Minibinder design against sulfur reduction protein DsrE

The binder covers a largely hydrophobic surface of DsrE from Desulfobacterales, made up of the last helix, the final strand and nearby loops. It has 69 residues and lays two helices across this site. All structures and binding outcomes here are predicted by computer, and none is measured.

Target sequence: MKKVAFLVQTKDELWEGMRSSLGLVIENNYVTMVVLDQEVEMTDEYKENLEWFVDMEGEFYSNVPANVEKHGFQPITIGELGEKLKEMDTIVPF

Starting binder: MSKKLTLEEFIDIADKAYDRSEKVLEQMIKESPDSSSAEIAKRELRRVKRNRELSDDLYKDIYKEELNN

Folding the sequences together gives this model.
Amino acid sequence: MKKVAFLVQTKDELWEGMRSSLGLVIENNYVTMVVLDQEVEMTDEYKENLEWFVDMEGEFYSNVPANVEKHGFQPITIGELGEKLKEMDTIVPF
Amino acid sequence: MSKKLTLEEFIDIADKAYDRSEKVLEQMIKESPDSSSAEIAKRELRRVKRNRELSDDLYKDIYKEELNN
Repeated sequence: MKKVAFLVQTKDELWEGMRSSLGLVIENNYVTMVVLDQEVEMTDEYKENLEWFVDMEGEFYSNVPANVEKHGFQPITIGELGEKLKEMDTIVPF
Repeated sequence: MSKKLTLEEFIDIADKAYDRSEKVLEQMIKESPDSSSAEIAKRELRRVKRNRELSDDLYKDIYKEELNN
């Protein structure tokens, strides 16, 4: 098992970041998905994948208040992100 | 207790994590070059190399936002 952080940084990659995160958590990796500066488009399909991701104990964070308040993301500051990155075996920016 | 990272310190942490990620992915490719795992690792390695430099502007913007809050 590896600790993996997916850093979703661009609007165009929101969906691919979600799908890649879900793929790894299903394979028994510890996955943290972080959405930075982008408000997610919470389509029915994204919501289903996020719910599955959470059921498999994936973690998801955002620095965007709307994502936290509307969609259940945990809040994170850049300092907290820095500490998490130290713990990760692999980080993948999107 | 305050754990306020400077922007410089955060970028250093991220650069080290990206370096670690590239080494892990490169080793995975080397160990099993014809496997499906190696193909995934190649795609992820390209993402890391492409996007790590673009992340600096994003981190600057996030850091500015947190200073204003």

Residues are numbered along each chain, and swaps are always in the binder. Each variant is built on, and compared with, the best design so far, called the current lead.

According to the prediction, R47→Y with E65→R makes the binder better at holding the target, and the pair is kept. On the second helix, position 47 gives up a salt bridge to target E13 and packs against E13 and F94. E65 sat near the like charge of target D37, whereas arginine forms a salt bridge there. Relieving that repulsion plausibly helps, though neither swap is tested alone.

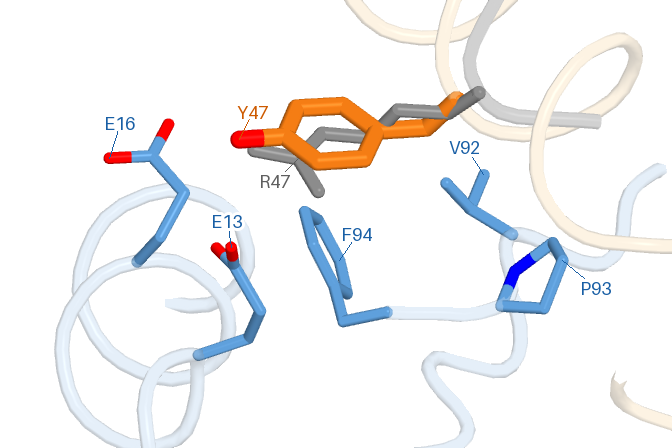
R47→Y near target E13, V92 and F94, with the old side chain gray, the new one orange and target residues blue. Only one of the repeated predictions is pictured each time, with dashes for its possible hydrogen bonds; the description keeps to bonds found in a majority of the models.

The E66→V variant is dropped, with far worse predicted binding. Near the binder's end, E66 rests on target T77 and I78 and hydrogen-bonds to the I78 backbone. Valine's side chain cannot make such a bond, which may be why no reliable bound arrangement emerges.

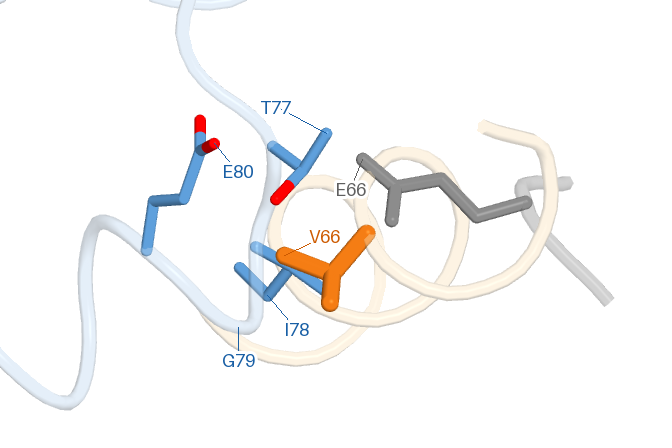
E66→V overlaid on the earlier pose, beside target T77 and I78.

The computed affinity of the F10→T, Y18→I, L25→G, I40→R variant comes out far behind the current lead, and its placement is uncertain. On the first helix, F10 covered target I78, L81, G82 and L85, and Y18 lay on I91 and P93. The other two hardly met the target. Losing both rings could cost packing, and glycine could destabilize the helix.

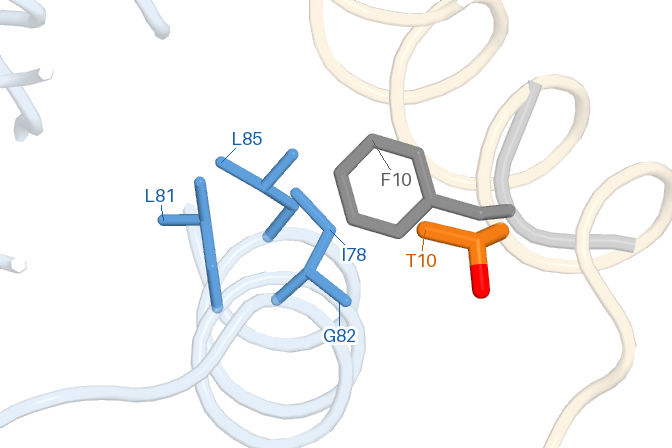
F10→T overlaid on the earlier pose, among target I78, L81, G82 and L85.

It would seem from the model that Y18→W leaves affinity about where it was, so tyrosine stays. The larger ring keeps target I91 and P93 and also reaches L7, without evident benefit.

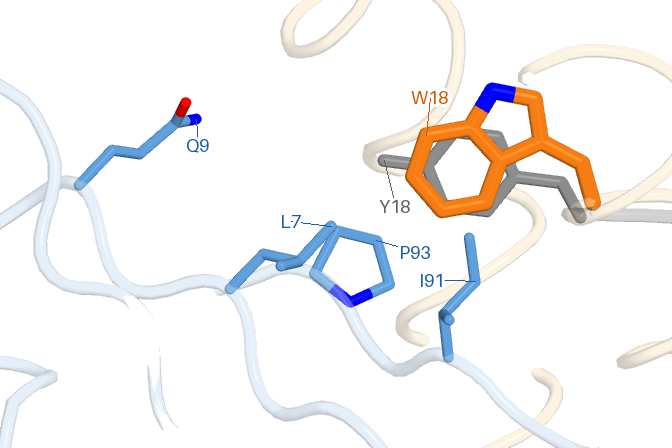
Y18→W beside target L7, I91 and P93.

The predicted grip of the Y59→D variant neither tightens nor loosens, and it is set aside. Y59, on the second helix, only grazes target L7, Q9, L36 and I78. Aspartate hydrogen-bonds to Q9 and touches I78, but binder F10 and L58 lose contact with target L81 and L36 respectively, perhaps cancelling the gain.

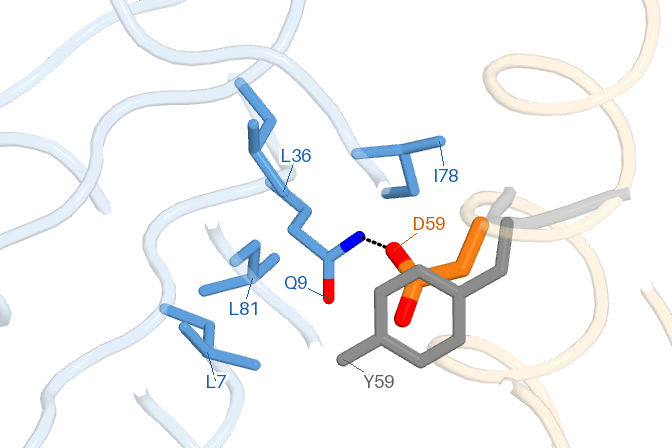
Y59→D near target Q9, L36 and I78.

Y59→F improves predicted binding and enters the current lead. Without the hydroxyl, the ring settles against target L7 and L81. This leucine-lined patch seems to reward a fully nonpolar side chain, while tolerating polar ones.

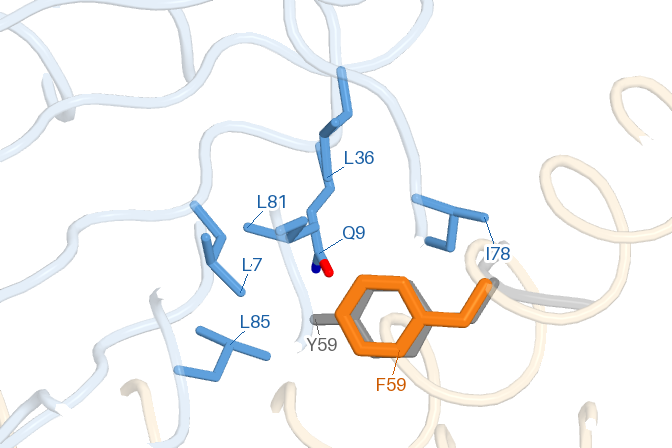
Y59→F among target L7, I78, L81 and L85.

According to the prediction, E44→F makes the binder better at holding the target, and it is carried forward. Glutamate, on the second helix, touched only target V92. Phenylalanine adds M1, F6, S20 and L24, and binder Y47 gains a hydrogen bond to target E13. Filling this mostly nonpolar pocket apparently outweighs some contacts lost along the first helix.

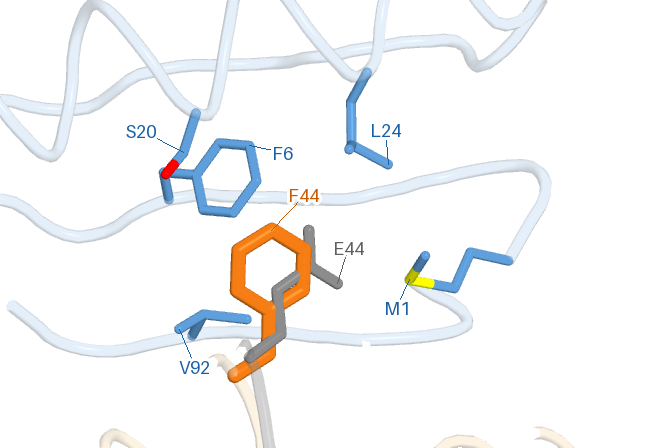
E44→F among target M1, F6, S20, L24 and V92.

The I13→M, N51→A, S55→V, R65→A variant is discarded, since it is predicted to bind far worse and finds no dependable position. I13 lay on target G82 and K86. The other swaps remove N51's hydrogen bond to the target P93 backbone, S55's to Q9, and R65's salt bridge to D37. Those polar losses are a likely cause, but their shares are unknown.

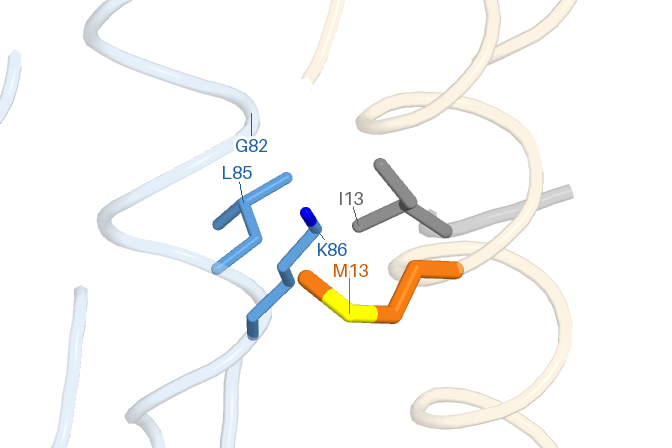
I13→M overlaid on the earlier pose, beside target G82, L85 and K86.

The modelled affinity of the L5→M, Y18→F, K42→R variant comes out ahead, making it the current lead. In the opening loop, methionine lies against target G82 and E83, which leucine only brushed. F18 retains tyrosine's contacts with target I91 and P93, position 42 stays clear of the target, and binder F59 picks up target I78. Closer packing may explain the gain, but no single swap can be credited.

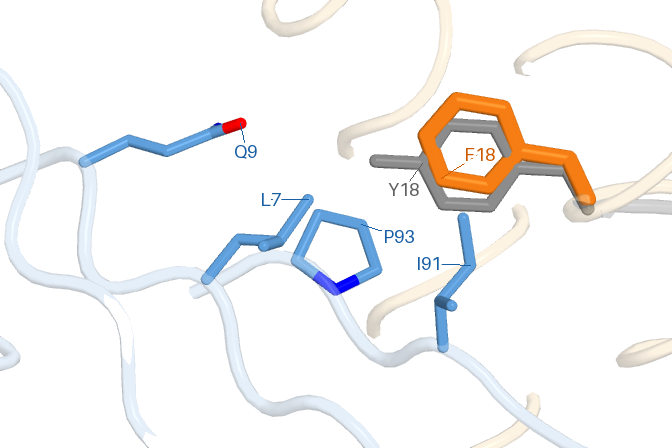
Y18→F beside target I91 and P93.

It would seem that F10→L leaves predicted affinity about unchanged, so the current lead stands. Leucine keeps target I78 but lets go of L81, G82 and L85. Binder F59 gains target L36, L81 and L85, which may compensate.

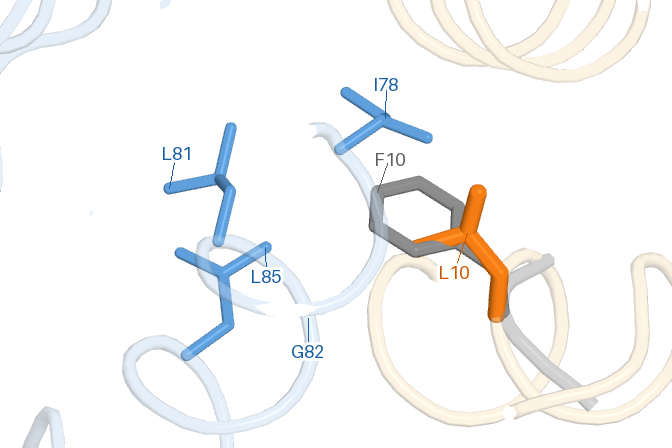
F10→L facing target I78, L81, G82 and L85.

The computed grip of the K3→F, F10→L, V24→D, M28→Q variant tightens, and all four swaps are kept. On the first helix, V24 made only glancing contact, whereas aspartate forms a salt bridge with target K2 and a hydrogen bond with T90. Position 28 leaves target M1, position 3 makes no lasting contact, and L10 again touches only I78. Since F10→L alone changed little, D24's polar pairing is a plausible, though unproven, source of the gain.

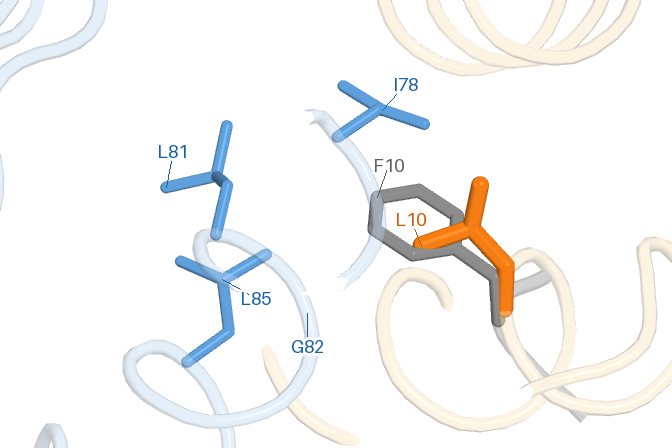
F10→L in this variant, near target I78, L81, G82 and L85.

L54→K has no appreciable effect on predicted binding and is not adopted. Leucine just skims target Q9 and T10, and lysine makes no stable contact, so this second-helix position seems peripheral.

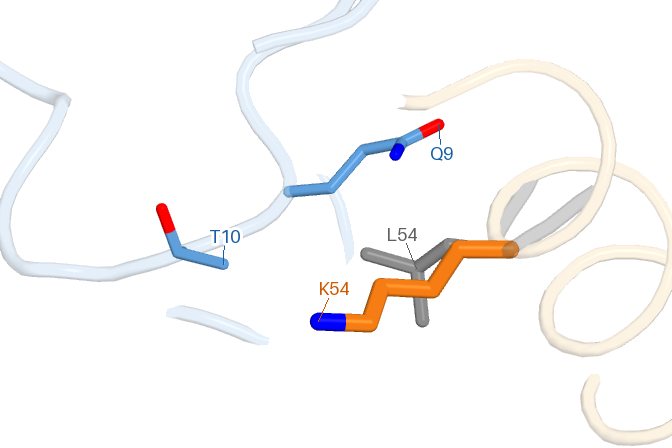
L54→K near target Q9 and T10.

According to the prediction, L25→R with F44→L makes the binder worse at holding the target, so both are dropped. Position 25 trades packing on target T90 for a hydrogen bond to it. L44 keeps target V92 but no longer reaches F6, S20 or L24, and binder D24 loses its salt bridge to target K2. An underfilled pocket would fit the earlier gain from F44, though arginine may contribute.

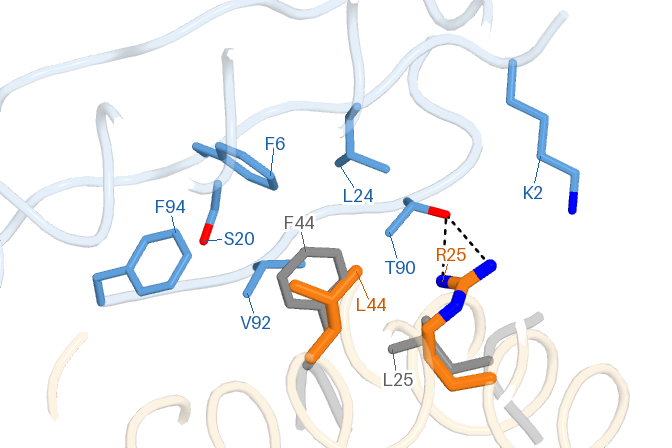
F44→L and L25→R near target K2, F6, S20, L24, T90 and V92.

The I62→S variant brings no predicted gain or loss, and isoleucine stays. On the second helix, I62 lies against target L36, D37 and I78. Serine keeps I78 and hydrogen-bonds to D37, possibly offsetting the lost packing.

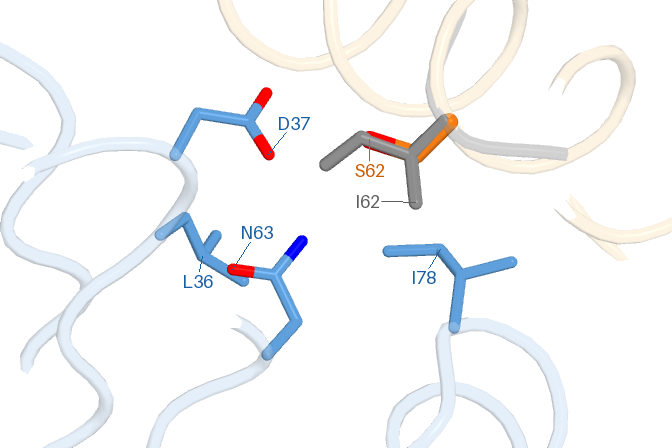
I62→S beside target L36, D37 and I78.

The predicted affinity of the L10→Y, I62→Y variant falls far behind the current lead, and it is rejected. Y10 adds target G82 to its contact with I78. Y62 keeps isoleucine's partners, reaches target N63 and hydrogen-bonds to D37. Binder I13 loses target G82, but that also happened harmlessly with I62→S. The contacts do not explain the drop.

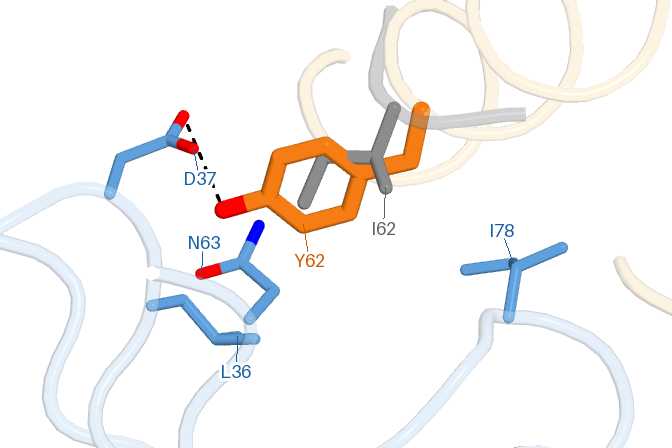
I62→Y beside target L36, D37, N63 and I78.

It would seem that L25→Q, Y47→F, L54→A and Y63→E together leave predicted affinity far lower, with no trustworthy placement, and none is kept. Phenylalanine lacks the hydroxyl that bonded to target E13. L25 and Y63 packed on target T90 and I78 respectively, and both become polar, with E63 bringing charge to a hydrophobic spot. Any of these could matter, while the peripheral position 54 is a less likely cause.

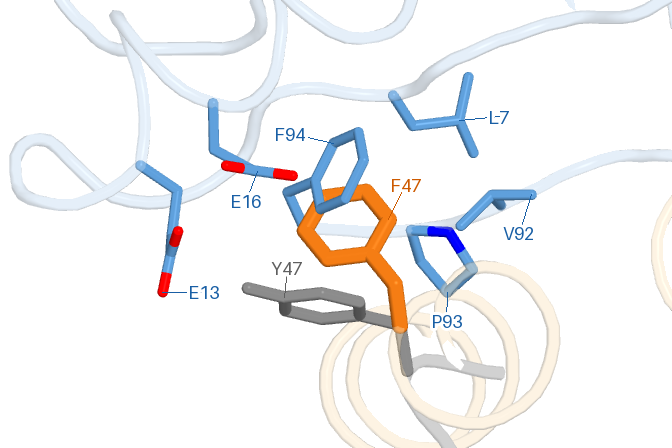
Y47→F overlaid on the earlier pose, near target E13, E16, V92 and F94.

The best design overall carries K3→F, L5→M, F10→L, Y18→F, V24→D, M28→Q, K42→R, E44→F, R47→Y, Y59→F and E65→R. It is predicted to bind far better than the start, with a confidently modelled interface.

Final binder: MSFKMTLEELIDIADKAFDRSEKDLEQQIKESPDSSSAEIARRFLRYVKRNRELSDDLFKDIYKRELNN

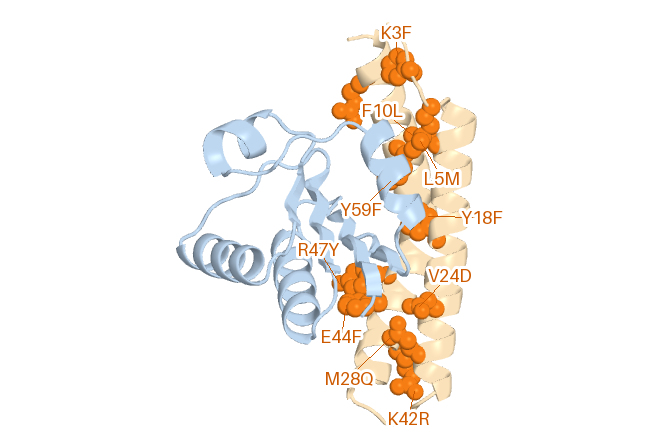
The final complex, with the target pale blue, the binder pale orange and side chains changed from the start as orange spheres.

The predictions favor nonpolar rings in this target's hydrophobic hollows. The clearest cases are binder F44, against target F6, L24 and V92, and binder F59, against target L7, I78, L81 and L85. Binder position 18 accepts any of the three rings tried over target I91 and P93, and position 10 takes phenylalanine or leucine. Binder positions 54 and 62 each tolerate a polar replacement.

Around that core, the favored designs match the target's polar groups. Binder E66 bonds to the backbone of target I78. With support only from combined swaps, binder D24 pairs with target K2, R65 with D37, Y47 with E13, S55 with Q9, and N51 with the P93 backbone. The predictions argue against valine at binder position 66, leucine at 44 alongside arginine at 25, tyrosines at both 10 and 62, and stripping several polar links or packing residues at once.